# Editing a minibinder against a bacterial L-threonylcarbamoyladenylate synthase

The starting design is a 91-residue helical minibinder that lays its third helix across a bacterial L-threonylcarbamoyladenylate synthase, with its second helix alongside and its C-terminal tail reaching a further patch.

Target sequence: MILSAVKVLRQGGVVAHPTDTCYGLAVDIFNKAALERLYELKGMSQEKPVSILVRSLKEAKEYGEFSKIALDLAARYWPGSLTLVVPRTEKAPVFLNSKQDTIGIRVIVEDWTKNLLEAFGSPLSTTSANKHGQASPYSVAEILVQPDFLIDGGNLDPKNQPSTIVEVIGAQKRILRQGNIVV

Starting binder: DKEEKRAEYKRLNKIFLEKAKKVAKDGKFSSEDSEELYDISMKITGVLREMGASLKARRKALERNRAIISELAKISSSSSSSSHHHHDHYD

Structure prediction before any mutation:
Amino acid sequence: MILSAVKVLRQGGVVAHPTDTCYGLAVDIFNKAALERLYELKGMSQEKPVSILVRSLKEAKEYGEFSKIALDLAARYWPGSLTLVVPRTEKAPVFLNSKQDTIGIRVIVEDWTKNLLEAFGSPLSTTSANKHGQASPYSVAEILVQPDFLIDGGNLDPKNQPSTIVEVIGAQKRILRQGNIVV
Amino acid sequence: DKEEKRAEYKRLNKIFLEKAKKVAKDGKFSSEDSEELYDISMKITGVLREMGASLKARRKALERNRAIISELAKISSSSSSSSHHHHDHYD
Repeated sequence: MILSAVKVLRQGGVVAHPTDTCYGLAVDIFNKAALERLYELKGMSQEKPVSILVRSLKEAKEYGEFSKIALDLAARYWPGSLTLVVPRTEKAPVFLNSKQDTIGIRVIVEDWTKNLLEAFGSPLSTTSANKHGQASPYSVAEILVQPDFLIDGGNLDPKNQPSTIVEVIGAQKRILRQGNIVV
Repeated sequence: DKEEKRAEYKRLNKIFLEKAKKVAKDGKFSSEDSEELYDISMKITGVLREMGASLKARRKALERNRAIISELAKISSSSSSSSHHHHDHYD
């Protein structure tokens, strides 16, 4: 299942995967056509950003500028349900979140997606596995969009909150979305 | 084209700073004021990006503007109750 998903990702396909929140959609962040296809699948404006999933804080720092506040939050809550929105670095492809000078990054705790990231060996974009504006899916049956491959992680807990999203730019922190993690 | 972008950059900075000064003078920092300042800040960095400004230059502008907004927010915390819930752009 993981090897098939990696093959699809390397071909520019969209993979649905479980998370510790809801089911998500992933593509290779270095594949412009795959990102465009993700936005089309979502029915989502190019102005809307997506987050990236990385394997570690070390990898996160390649794609985002982590001030002391951001490093402290990452050390405390990663792996976990926290997304940090930080200034982008040159390593982030210019077509990823092209309307933003920031990037949302997360080190996820869920086992299927962790294994997918390790096997793929590079960051993945992620967003919920639904049409933009629709309810988040917590089971395969609730995934109404059509990915190129689906990792069936079973039924997720419908009480799962979305990740907490914190913007950290220099010494300034603001909460963009409140999930379970309180910062 | 670049001359037009430079004029827009200067215009947006003037608007941002005039708004920030008005909020400071009035001693009130509403959620509407906050959203407006954040939007102008995003437009400033957007114009810098279109002008080909370096990531370092764009980061400095972003940090400066966030620092100004953070100072204004201290006015609000001295008088107001619940925190502003910001609609995030992430699914």

On helix 3, the binder's L55 rests against a target loop, R58 and R59 pair with the target's D101 and E65, and L62, E63 and R66 gather around the target's I169. Helix 2 brings Y38 to the target's R174 and R49 to its D101. In the tail, Y90 sits among mostly nonpolar target residues. All structures here are computed, and so is every verdict on whether an edit strengthens, weakens or maintains binding; nothing is measured.

Each mutant is compared with the parent sequence, the best design up to that point.

## E63S+Y90H

This mutant is expected to be a weaker binder. In the parent sequence, E63 on helix 3 touches the target's I169 and G170, while Y90 nestles among the target's P49, V50, S51, V85 and I165. The mutant cannot be placed reliably. A smaller, more polar histidine may suit that greasy patch poorly, but either edit could be responsible.

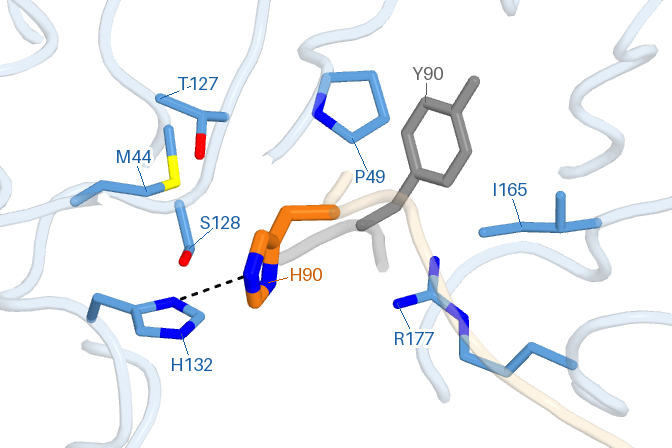
Y90H, with the old side chain in gray, the new one in orange and target residues, including P49, I165 and R177, in blue. Dashes in these pictures mark polar contacts in a single prediction; a bond that most other predictions lack is treated as absent in the text.

## H85K+H89G

The pair comes out ahead in the prediction. Both positions are in the tail: 85 has no consistent partner before or after, and G89 gives up the histidine's contact with the target's P49. Elsewhere, the binder's R59 gains a hydrogen bond to the target's R88 backbone, while Y38 and Y90 lose theirs to the target's R174 and R177. These contacts do not explain the gain, and neither edit can be credited alone. Both join the parent sequence.

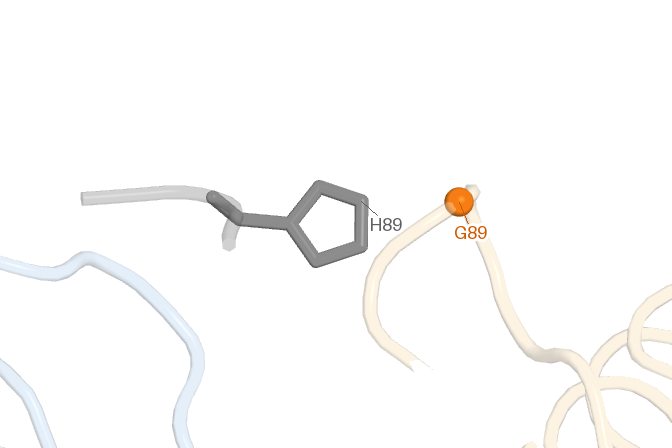
H89G, with the old binder laid onto the new pose and no target residue near enough to draw.

## M42F

Predicted binding is essentially unchanged. M42 on helix 2 only grazes the target's Q100, and phenylalanine merely brushes K99 and Q100. The ring apparently finds little to bury itself against, and methionine stays.

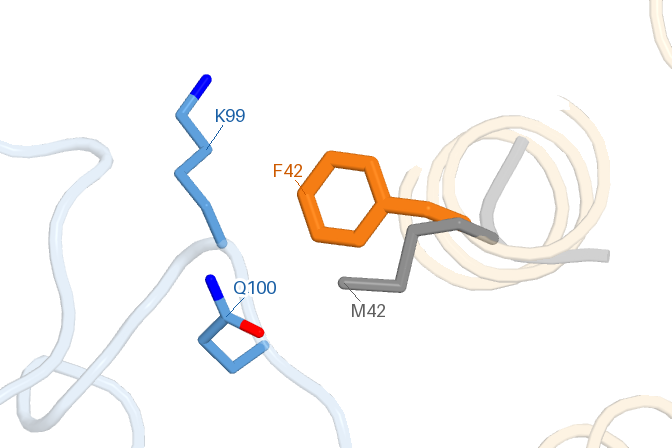
M42F beside the target's K99 and Q100.

## L62K

This mutant underperforms badly in silico. L62, on helix 3, makes a hydrophobic contact with the target's I169; with lysine, the model finds no dependable binding arrangement. A charged group is probably costly against this nonpolar side chain.

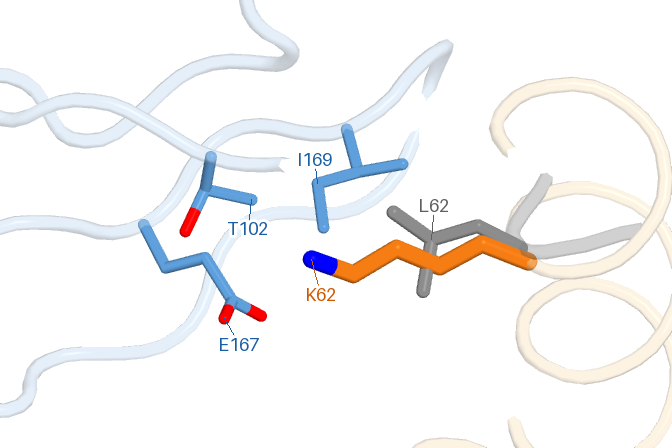
L62K laid onto the earlier design's pose, near the target's T102, E167 and I169.

## R58Y

Tyrosine here is expected to give a much weaker binder. R58 on helix 3 lies against the target's D101 and forms a salt bridge with it. A neutral ring cannot replace that charge pairing, which may be why the mutant's placement becomes uncertain.

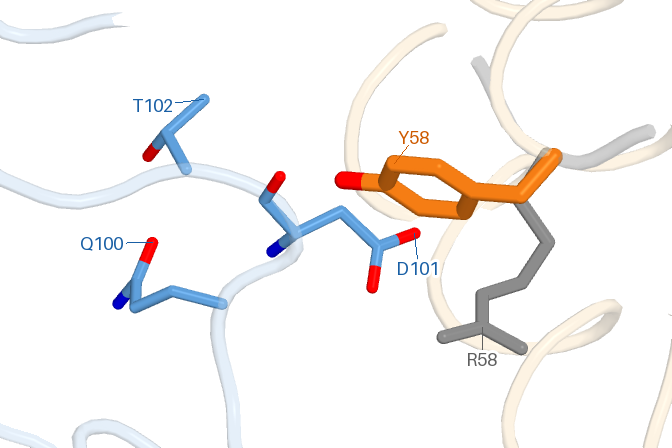
R58Y laid onto the earlier design's pose, by the target's Q100, D101 and T102.

## S70N

The mutant draws level with the parent sequence in the prediction. Further along helix 3, asparagine touches and hydrogen-bonds to the target's Q172, just as serine does. The binder's Y90 regains its backbone hydrogen bond to the target's R177, while R59 loses its bond to the target's R88. One small polar residue seems as good as the other, and serine remains.

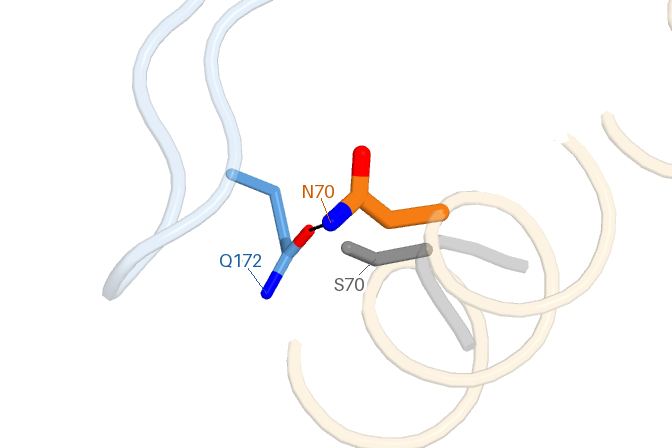
S70N next to the target's Q172.

## L55N

L55N falls far behind in the prediction. The leucine, early in helix 3, leans on the target loop formed by R88, T89 and E90, and with asparagine no convincing complex emerges. Although that loop is polar, its side chains offer carbon surface that leucine presumably covers better than a small amide can.

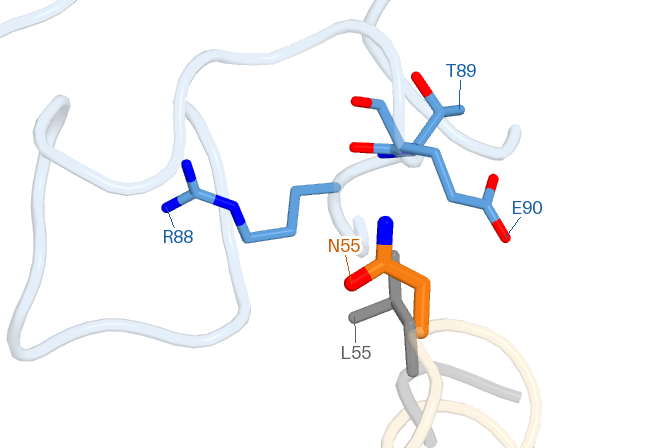
L55N against the target's R88, T89 and E90.

## R59T

Computed binding holds about steady. R59 on helix 3 forms a salt bridge with the target's E65, touches P87 and hydrogen-bonds to the R88 backbone; threonine keeps only the P87 contact. The binder's Y38 recovers its hydrogen bond to the target's R174 and M42 settles against Q100 and D101, while R49 and L55 let go of the target's K99 and R88, respectively. The gains may offset the losses, so the salt bridge looks dispensable. The edit is not carried forward.

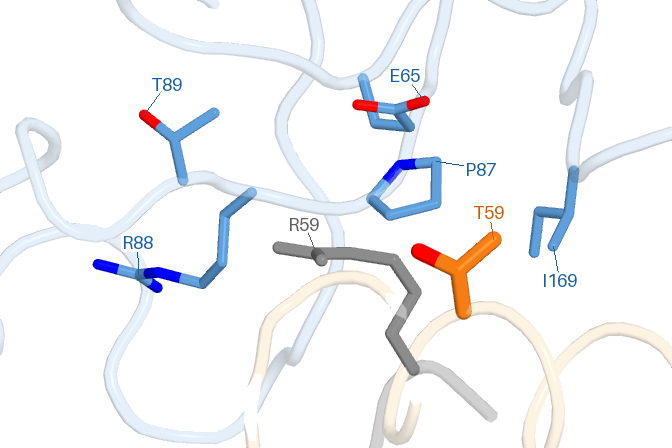
R59T with the target's E65, P87, R88, T89 and I169.

## R58E+R66H

Together these edits underperform by a wide margin in silico. Both are on helix 3, where R58 pairs with the target's D101, and R66 pairs with E167 while lying over I169 and Q172. The mutant has no trustworthy pose. Glutamate facing D101 would put like charges together, a plausible cause given R58Y, but the histidine's share cannot be separated.

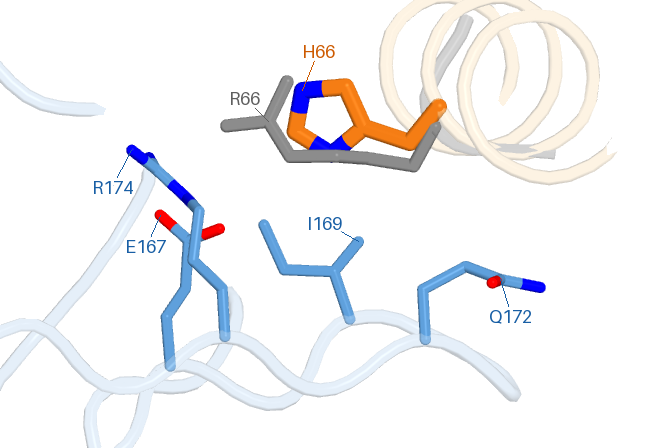
R66H laid onto the earlier design's pose, with the target's E167, I169, Q172 and R174.

## L62A

With alanine, the design is expected to be a far weaker binder. The model no longer docks it with any certainty, and a methyl group is probably too short to replace leucine against the target's I169. Avoiding charge is apparently not enough here.

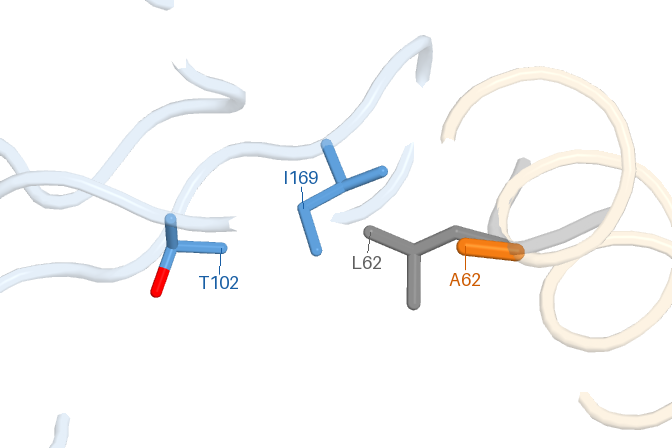
L62A near the target's T102 and I169.

## R59K

Lysine comes out well behind in the prediction. Arginine's contacts with the target's E65, P87 and R88 give way to an unresolved pose, even though the charge is preserved. Since threonine is tolerated, losing those interactions cannot be the whole story, and the contacts leave this result unexplained.

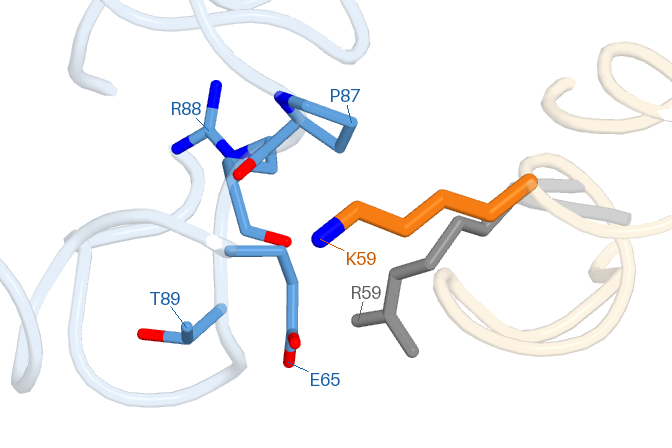
R59K laid onto the earlier design's pose, beside the target's E65, P87, R88 and T89.

## L62I

This edit underperforms heavily in silico. Isoleucine matches leucine in size and hydrophobicity, yet where leucine meets the target's I169, the mutant yields no reliable placement. Branching closer to the backbone may spoil the fit or strain the helix, suggesting that shape matters too.

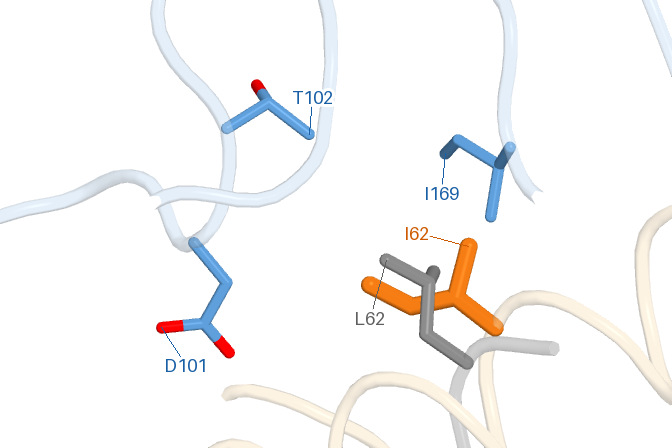
L62I with the target's D101, T102 and I169.

## Y38Q+L55Q

The double mutant is expected to be a much weaker binder. Y38 on helix 2 rests against the target's R174, and L55 against its R88–E90 loop; with two glutamines, the binder's position is left in doubt. The result echoes L55N, though losing the aromatic ring may also contribute.

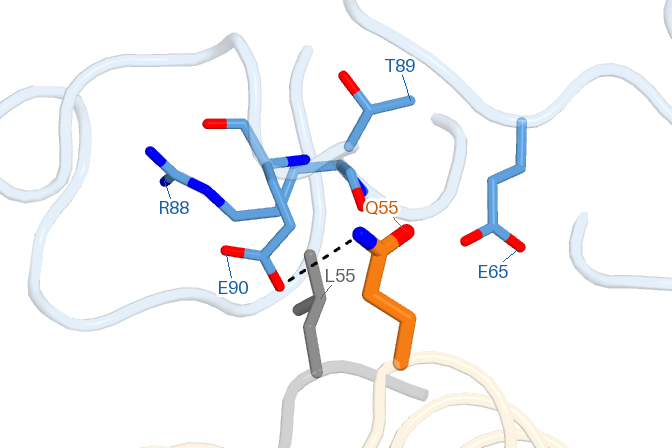
L55Q by the target's E65, R88, T89 and E90.

## R66Y

R66Y outperforms the parent sequence in silico. Arginine forms a salt bridge with the target's E167 but also sits close to the target's positively charged R174. Tyrosine hydrogen-bonds to both and lies across E167, I169 and Q172, although the binder's R59 loses its bond to the target's R88 backbone. A neutral ring with a hydroxyl likely suits these strands because it relieves the repulsion while engaging both charges. The edit enters the parent sequence.

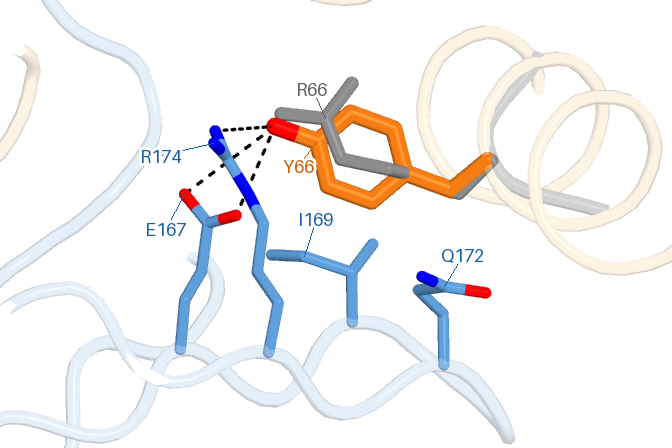
R66Y among the target's E167, I169, Q172 and R174.

## E35D

Aspartate comes out behind in the prediction. E35 on helix 2 just reaches the target's R174, whereas D35 has no lasting contact. The charge is the same, so the shorter reach is the likely problem, and glutamate is retained.

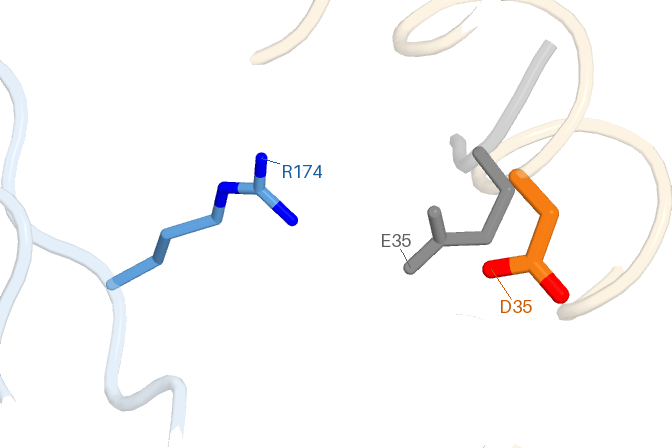
E35D near the target's R174.

## S70G

This mutant is expected to be a stronger binder. Serine touches and hydrogen-bonds to the target's Q172, while glycine only skims it. Removing the side chain might let the helix settle more comfortably now that Y66 also lies on Q172, but the contacts themselves show no reason for the gain. G70 is carried forward.

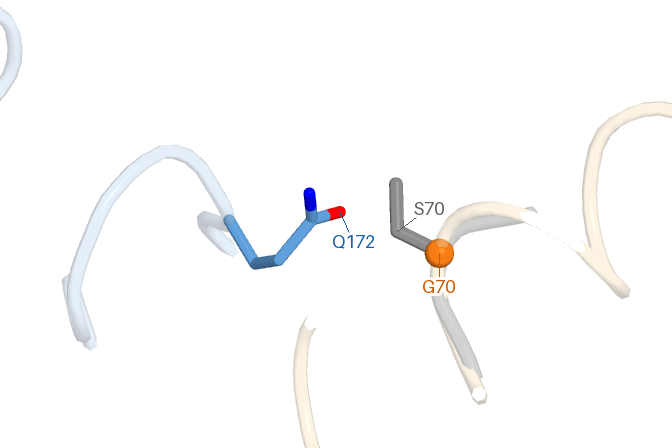
S70G beside the target's Q172.

## L62K on the updated parent sequence

With Y66 and G70 present, lysine again lands far behind in the prediction. This time the complex is resolved, and K62 touches the target's I169 as leucine does. Simply making contact is therefore insufficient; the cost probably lies in putting a flexible, charged chain where leucine fits.

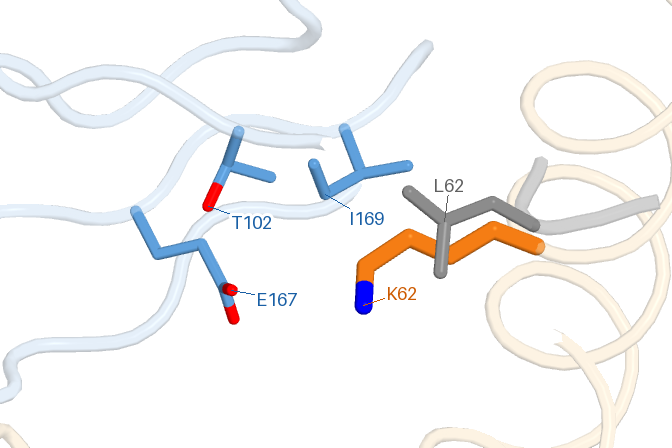
L62K with the target's T102, E167 and I169.

## S41D

The edit makes no real difference in silico. Neither serine nor aspartate at this helix 2 position engages the target consistently, so the added charge presumably has little to act on. Serine stays.

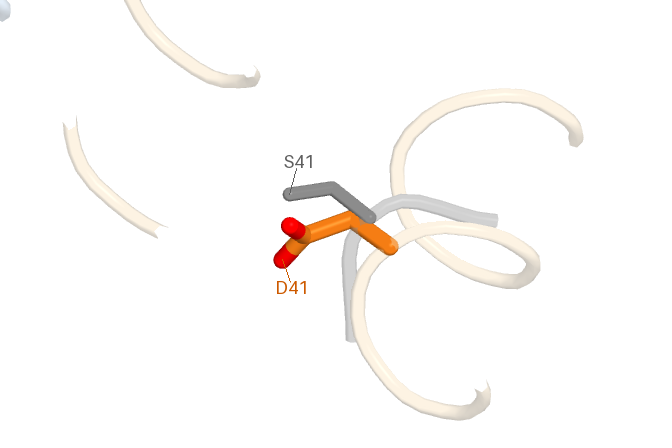
S41D, with no target residue close enough to be shown.

## What the predictions favor for this target

The best design is H85K+H89G+R66Y+S70G. It comes out far ahead of the start in the prediction, with a confidently modelled interface.

Final binder: DKEEKRAEYKRLNKIFLEKAKKVAKDGKFSSEDSEELYDISMKITGVLREMGASLKARRKALERNYAIIGELAKISSSSSSSSHKHHDGYD

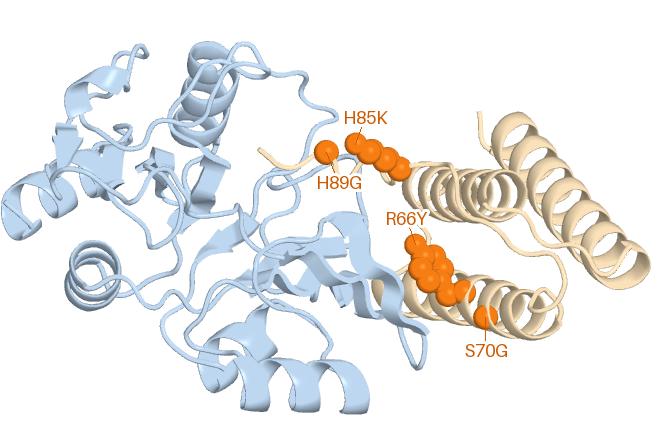
The whole final complex, with the target in pale blue, the binder in pale orange and side chains that differ from the start as orange spheres.

The predictions favor an interface carried by helix 3. They call for leucine at binder position 55 against the target's R88–E90 loop, arginine at 58 facing its D101, and leucine specifically at 62 against its I169. At 66, tyrosine is preferred to arginine between the target's E167 and R174, and with that tyrosine present, glycine is preferred to serine at 70. Position 59 accepts arginine or threonine.

On helix 2, the longer acid is favored at 35, where it forms a salt bridge with the target's R174 in the final model; positions 41 and 42 are indifferent to the edits tried. In the tail, K85 and G89 are favored as a pair. The binder's Y38, R49, E63, D88, Y90 and D91 also meet the target, Y90 in a largely hydrophobic patch, but none is edited alone.

The models argue against polar amides at 55, losing the positive charge at 58, and shrinking or charging the side chain at 62. Conservative swaps also need caution, since E35D, R59K and L62I all weaken predicted binding.